# Shaping a nanobody against ribosomal protein uS17

The binding surface on small ribosomal subunit protein uS17, from the Patescibacteria group, consists mostly of β-strands and neighboring loops. Structures and effects on binding are all computed here, not measured, and may be mistaken.

Target sequence: MTTTNSSKRTDVRRSLIGTVTSNAMAKTIVVRVERMVQHPKYGKTYMVSKKYKAHDAEGKARLGDVVEIQETRPLSADKRWRYIKTITENK

Starting nanobody: EVQLVESGGGVVQPGGSLRLSCAASGSISSLQFMAWYRQAPGKQRELVALILLSGVTNSADSVKGRFTISRVNAKDTVYLQMNSLRPEDTALYYCYMADNVGLRLLSYWGQGTLVTVSS

The predicted pose of the binder on its target:
């Protein structure tokens, strides 16, 4: 019996959710994306994070916001992401 | 494959409380983002509250101070404590979980649990 997939959508565009840690550059935000990983040798879990530069053409994202960013064609050597939306504001 | 199972919905009087829970099962790596959404009849689905892996939380202005989101990472479970319920909180509540795997956001939705607030 074929199990029905609750979502058939395959998003070909990469998307990430994280926290804005910098909006000091014009039209550019830095978003911290966190993952929990298990140490292969010691077995303990720990959090790792990576920062991504994203284009924010309208300057909508503010420091501390939880945002979604999406992969886009390269805007520069290290800017391959763009701001999509603020999920929640940091108040 | 990941499956989300919600529970805790029901009928409650105004001012009452409910606690929703949602557990993920299956081939799970690391759920970065957990959230509750709701959809009332004739309205768009809206975010109620979210919680990140770091423990950062946020919620919609309409529920701030009344709803509290929490998670237990060892069980891949998210909870929504709903206090001081109002008739406008009546909706189908959906669990949402997302994982940042290989620079992809893999999204999972529950089927929803109904909350009805009426006297």
């Amino acid at each position: 019996m074929t199990t029905t997939n609750s979502s058939k959508r395959t998003d070909v565009r990469r998307s990430l959710i994280g926290t804005v840690t910098s909006n000091a550059m014009a039209k550019t935000i830095v978003v911290r994306v966190e993952r929990m990983v298990q140490h292969p040798k010691y077995g303990k879990t720990y959090m790792v994070s990576k920062k991504y530069k994203a284009h924010d053409a309208e300057g909508k994202a503010r420091l501390g916001d939880v945002v979604e960013i999406q992969e886009t064609r390269p805007l520069s050597a290290d800017k391959r992401w763009r701001y999509i939306k603020t999920i929640t504001e940091n108040k | 494959e990941v499956q989300l199972v919600e529970s805790g919905g029901g009928v409650v009087q105004p001012g009452g409380s409910l606690r929703l829970s949602c557990a993920a099962s299956g081939s799970i790596s690391s759920l970065q983002f957990m959230a509750w959404y709701r959809q009332a009849p004739g309205k768009q689905r809206e975010l109620v509250a979210l919680i990140l892996l770091s423990g950062v939380t946020n919620s919609a202005d309409s529920v701030k101070g009344r709803f509290t989101i929490s998670r237990v990472n060892a069980k891949d479970t998210v909870y929504l404590q709903m206090n001081s319920l109002r008739p406008e909180d009546t909706a189908l509540y959906y669990c949402y979980m997302a994982d940042n795997v290989g620079l992809r956001l893999l999204s999972y939705w529950g089927q929803g649990t109904l909350v009805t607030v009426s006297s």

Numbering runs sequentially along each chain rather than following an antibody scheme. Residues belong to the nanobody unless marked as the target's. Each variant is made from, and compared with, the best design so far, called the working design.

## CDR2 and its neighboring loops

The starting nanobody has no reliable pose, so its contacts are unknown. What does S54N in CDR2 do?

Prediction: The ranking hardly moves, and the pose remains uncertain. This swap of small polar residues is dropped.

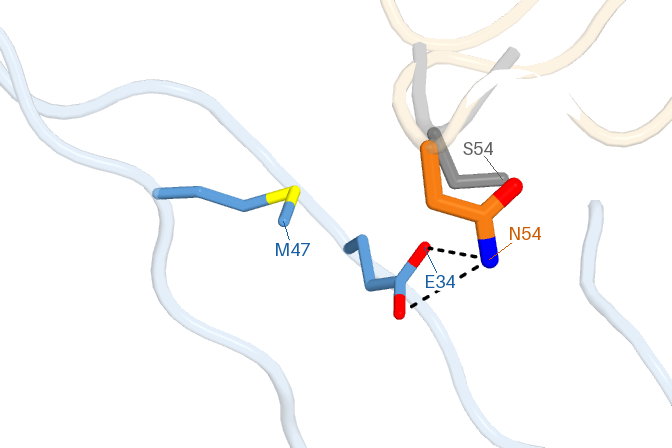
S54N near target E34 and M47, with the old side chain gray, the new one orange and target residues blue. These views use one predicted model apiece and draw its polar contacts as dashes; the description keeps to bonds found in a majority of the models.

With contacts still undefined, how does N58R/N100L/R104Y/S107K, one edit in CDR2 and three in CDR3, fare?

Prediction: It ranks better and becomes the working design. A pose emerges in which R58 hydrogen-bonds to the backbone of target G64 and rests against target T88. L100 packs against target L16 and R35, Y104 meets target V12, and K107 forms a salt bridge with target E68. Added nonpolar surface and charge pairing plausibly contribute, but no single edit can be credited.

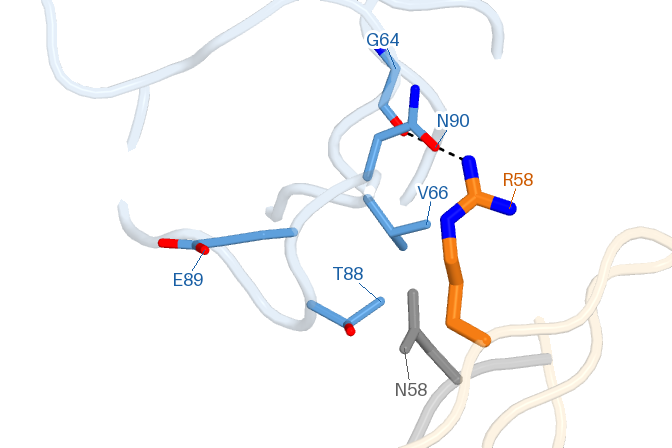
N58R with target G64, V66, T88, E89 and N90.

V56 in CDR2 makes no lasting contact with the target. What follows from V56L?

Prediction: Little changes overall, and valine stays. Leucine grazes target T19 and V66. R58 gains a hydrogen bond to target N90 while Y104 loses target V12, changes that may offset each other.

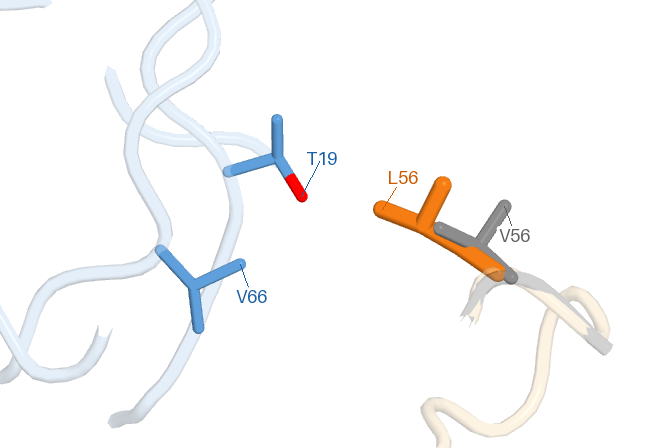
V56L near target T19 and V66, with the old binder overlaid on the new pose.

## CDR1 and CDR3 along the strands

F33 in CDR1 lies against target I17 and I87. How does F33L compare?

Prediction: The edit is expected to help and is kept. Leucine touches both isoleucines, while S54 reaches target M47 and L103 gains a backbone hydrogen bond with target S15. The smaller hydrophobic side chain may let neighboring loops settle closer.

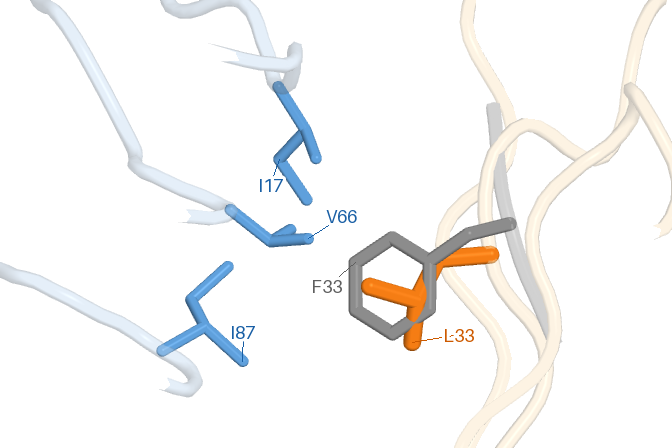
F33L with target I17, V66 and I87.

S30 in CDR1 touches target R35 and hydrogen-bonds to the backbone of target M36. In CDR3, L100 contacts target L16 and R35, L103 contacts target R14, S15 and L16, and Y104 contacts target V12 and R14. What about S30E/L100T/L103W/Y104G?

Prediction: The variant ranks worse and is discarded. E30 forms a salt bridge with target R35, and W103 packs against target V12 and R14, but T100 and G104 only brush the surface. Packing on target L16 by positions 100 and 103 disappears, as do hydrogen bonds to target S15, R35 and M36. These losses probably outweigh the new charge pair, though the blame cannot be divided.

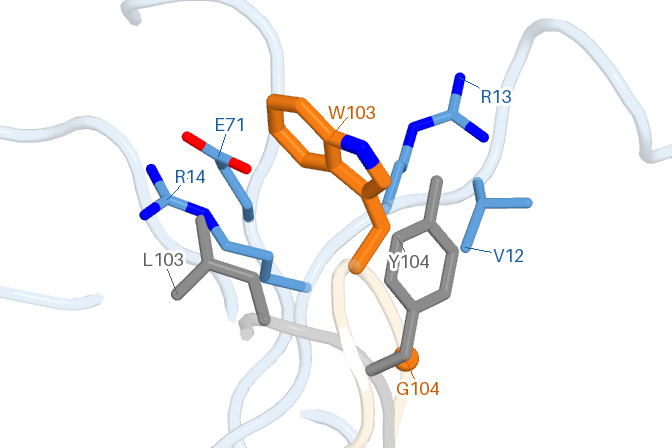
L103W/Y104G near target V12, R13, R14 and E71, with the old binder overlaid on the new pose.

## Within the CDR3 loop

The backbone of G102 hydrogen-bonds to target R35. What happens with G102N?

Prediction: The ranking is about level, so glycine remains. Asparagine loses that bond and skims target R14; Y104 picks up target R13, and S54 leaves target M47. The bond appears dispensable here.

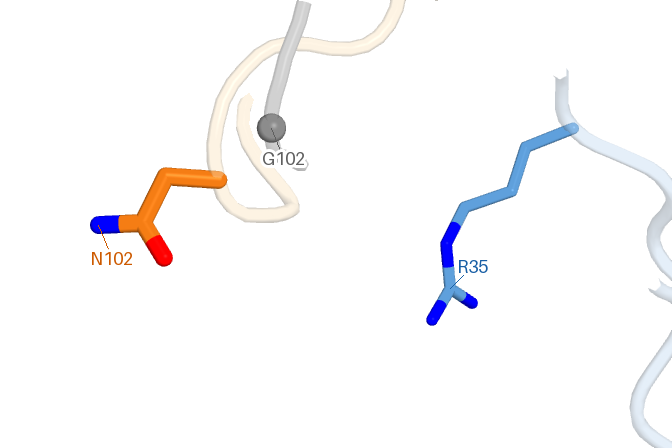
G102N beside target R35.

Y104 rests on target V12 and R14. What is the effect of Y104D?

Prediction: Predicted affinity holds roughly steady, and the edit is not adopted. Aspartate only grazes target R14, without a salt bridge, suggesting that the ring's packing contributes little.

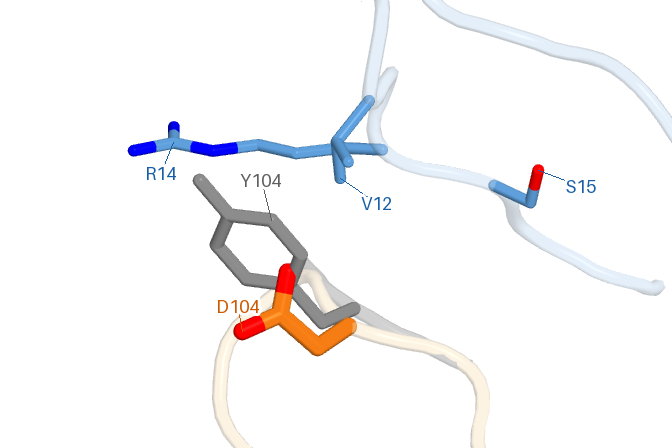
Y104D with target V12, R14 and S15.

L103 packs against target R14 and L16 and shares a backbone hydrogen bond with target S15. How does L103F rank?

Prediction: It ranks better and joins the working design. Phenylalanine keeps those contacts and also reaches target Y52 and W81, while L105 gains contact with target E68. The ring seems to fill an aromatic patch beyond leucine's reach. Size alone is unlikely to suffice, since tryptophan missed this patch in the earlier combined variant.

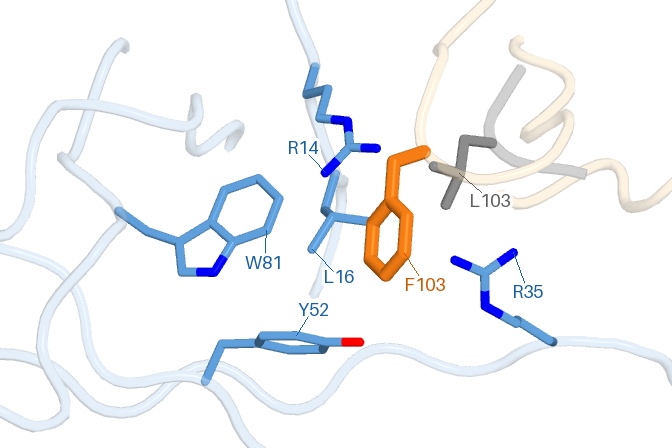
L103F with target R14, L16, R35, Y52 and W81.

L105 lies across target S15, L16, I17 and E68. What does L105W bring?

Prediction: Predicted affinity falls sharply, and leucine is retained. Tryptophan still touches the first three and hydrogen-bonds to the backbone of target S15, but loses target E68. K107 also loses its salt bridge to that glutamate, and S54 shifts from target M47 to E34. The bulky ring probably displaces this end of CDR3.

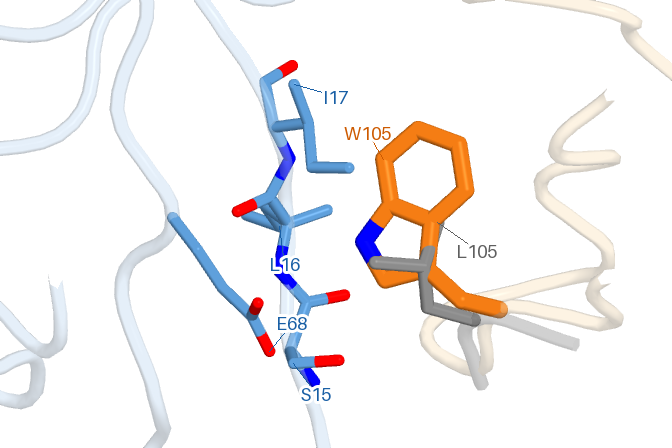
L105W with target S15, L16, I17 and E68.

Y104 still contacts target V12 and R14. What comes of Y104F, which removes its hydroxyl?

Prediction: No real change is expected, and tyrosine stays. Phenylalanine keeps both contacts, although S54 loses target M47. The hydroxyl seems unimportant.

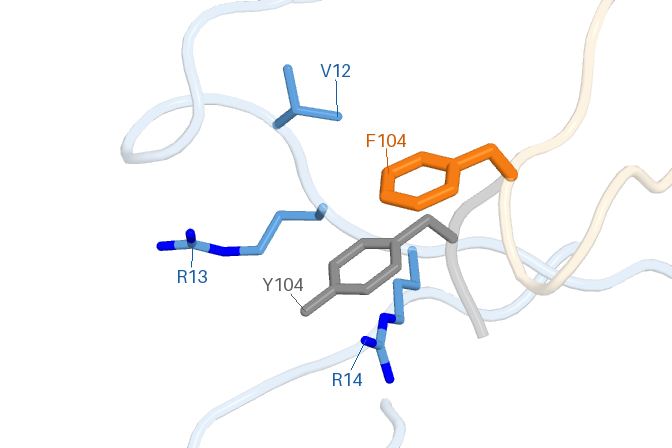
Y104F with target V12, R13 and R14.

## Across the three loops

In CDR2, L50 touches target T88, while R58 packs against target T88 and N90 and hydrogen-bonds to target G64 and N90. G102 bonds to target R35, and L105 spans target S15 to I17 and E68. How does L50H/R58N/G102A/L105S do?

Prediction: The combination is expected to hurt and is set aside. H50 adds a hydrogen bond to target T88, and A102 preserves the bond to target R35. S105 hydrogen-bonds to target S15 but gives up target E68. N58 trades arginine's network for a bond to the backbone of target E89, and L33 loses target I17. The new polar contacts may not repay the lost packing, though no edit is isolated.

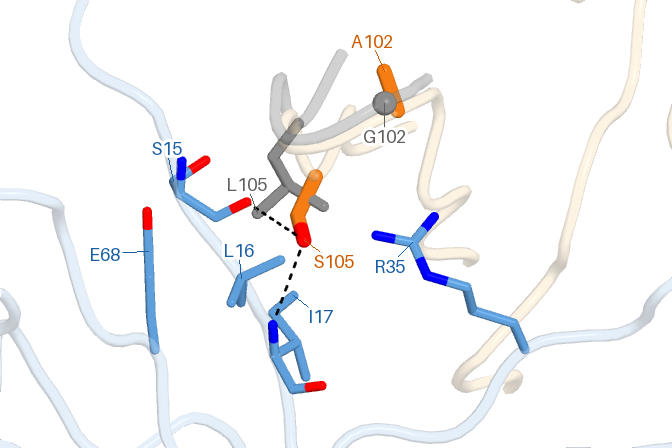
L105S/G102A with target S15, L16, I17, R35 and E68.

S30 hydrogen-bonds to the backbone of target M36. What results from S30G?

Prediction: The two designs rank about equally, so serine remains. Glycine skims target R35, M36 and V37. L33 loses target I87 and S54 loses target M47, but new hydrogen bonds, from the L31 backbone to target M36 and from R58 to target E89, may compensate.

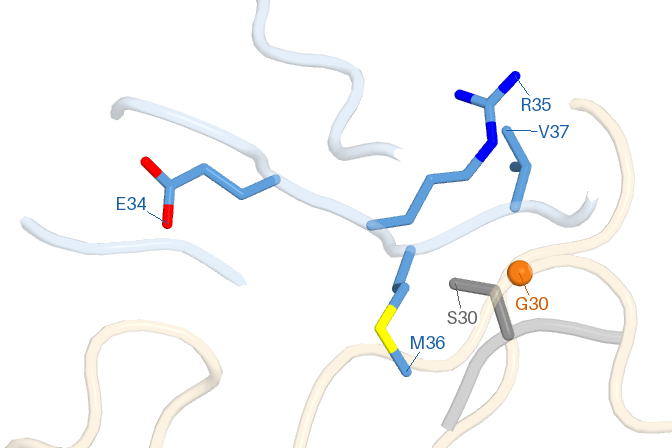
S30G with target E34, R35, M36 and V37.

Q32 in CDR1 hydrogen-bonds to the backbones of target I17 and E34. Where does Q32L land?

Prediction: It ranks worse and is rejected. Leucine packs against target R35, but its side chain cannot form either bond. Although L31 gains a backbone bond to target M36, L33, L53 and S54 lose target I87, E34 and M47, respectively. Glutamine's amide probably helps position the surrounding loops.

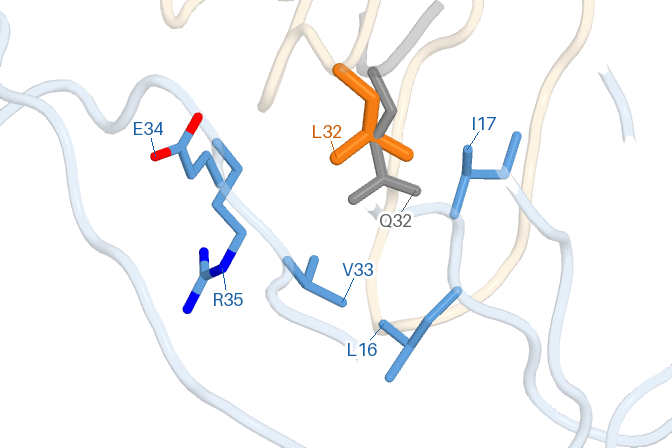
Q32L with target L16, I17, V33, E34 and R35.

V56 still has no stable contact. What does V56L do in the working design that now carries L33 and F103?

Prediction: This time predicted affinity rises, and the edit is carried forward. Leucine again only grazes target T19 and V66. S30 gains packing on target R35 and R58 bonds to the backbone of target E89, while S54 loses target M47. Leucine's own contacts do not explain the gain, which may reflect a subtle change in pose.

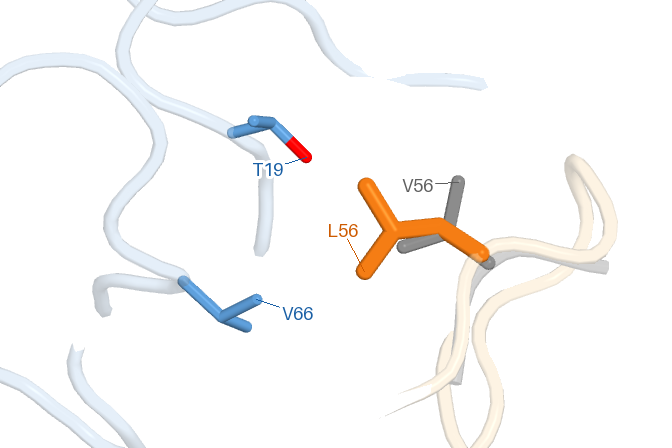
V56L with target T19 and V66.

S30 contacts target R35 and M36, and R58 engages target G64 and T88 to N90. L100 packs against target L16 and R35, and K107 pairs with target E68 near target K85. What is expected of S30L/R58P/L100P/K107R?

Prediction: The variant ranks far worse, has no dependable pose and is abandoned. The prolines remove interacting side chains and may distort CDR2 and CDR3, but the other edits could share responsibility.

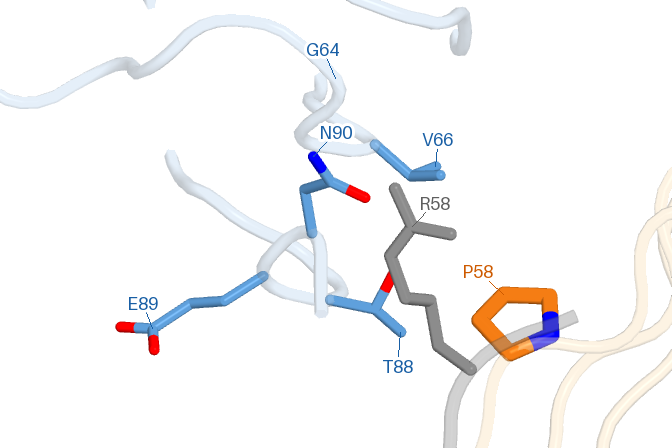
R58P with target G64, V66, T88, E89 and N90.

S29 in CDR1 lightly touches target M36. What does S29L change?

Prediction: This edit is expected to hurt, so serine stays. Leucine finds no steady partner, S30 loses its packing on target R35, and Q32 loses its bond to target I17. The larger side chain may unsettle CDR1.

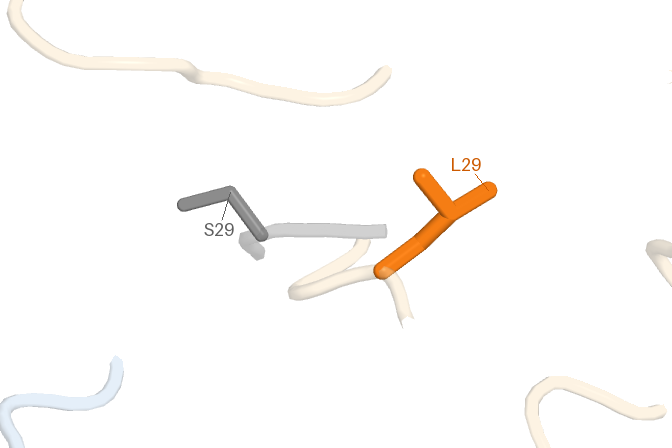
S29L, with the old binder overlaid on the new pose and no target residue close enough to draw.

## What uS17 asks of a binder

The best design carries F33L/V56L/N58R/N100L/L103F/R104Y/S107K. It ranks far better than the start, and its predicted interface is moderately confident.

Final nanobody: EVQLVESGGGVVQPGGSLRLSCAASGSISSLQLMAWYRQAPGKQRELVALILLSGLTRSADSVKGRFTISRVNAKDTVYLQMNSLRPEDTALYYCYMADLVGFYLLKYWGQGTLVTVSS

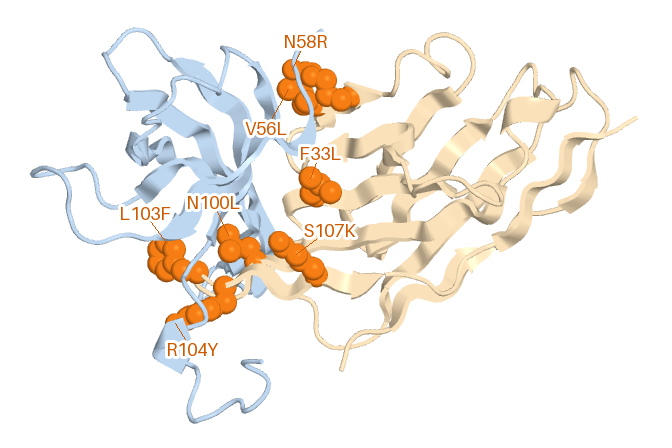
The final complex, with the target pale blue, the binder pale orange and side chains that differ from the start as orange spheres.

The predictions favor fitted hydrophobic side chains: L33 on target I17 and I87, F103 against target L16, Y52 and W81, and L105 across target S15 to I17. They also favor Q32 for bonding to the target backbone and, depending on context, leucine at 56. L100 on target L16 and R35, R58 beside target T88 to N90, and K107 paired with target E68 support the modelled interface, though none is tested alone.

Positions 30, 102 and 104 tolerate the single edits tried. The predictions argue against tryptophan at 105, leucine at 29 or 32, and combinations that strip away established packing or put prolines at 58 and 100.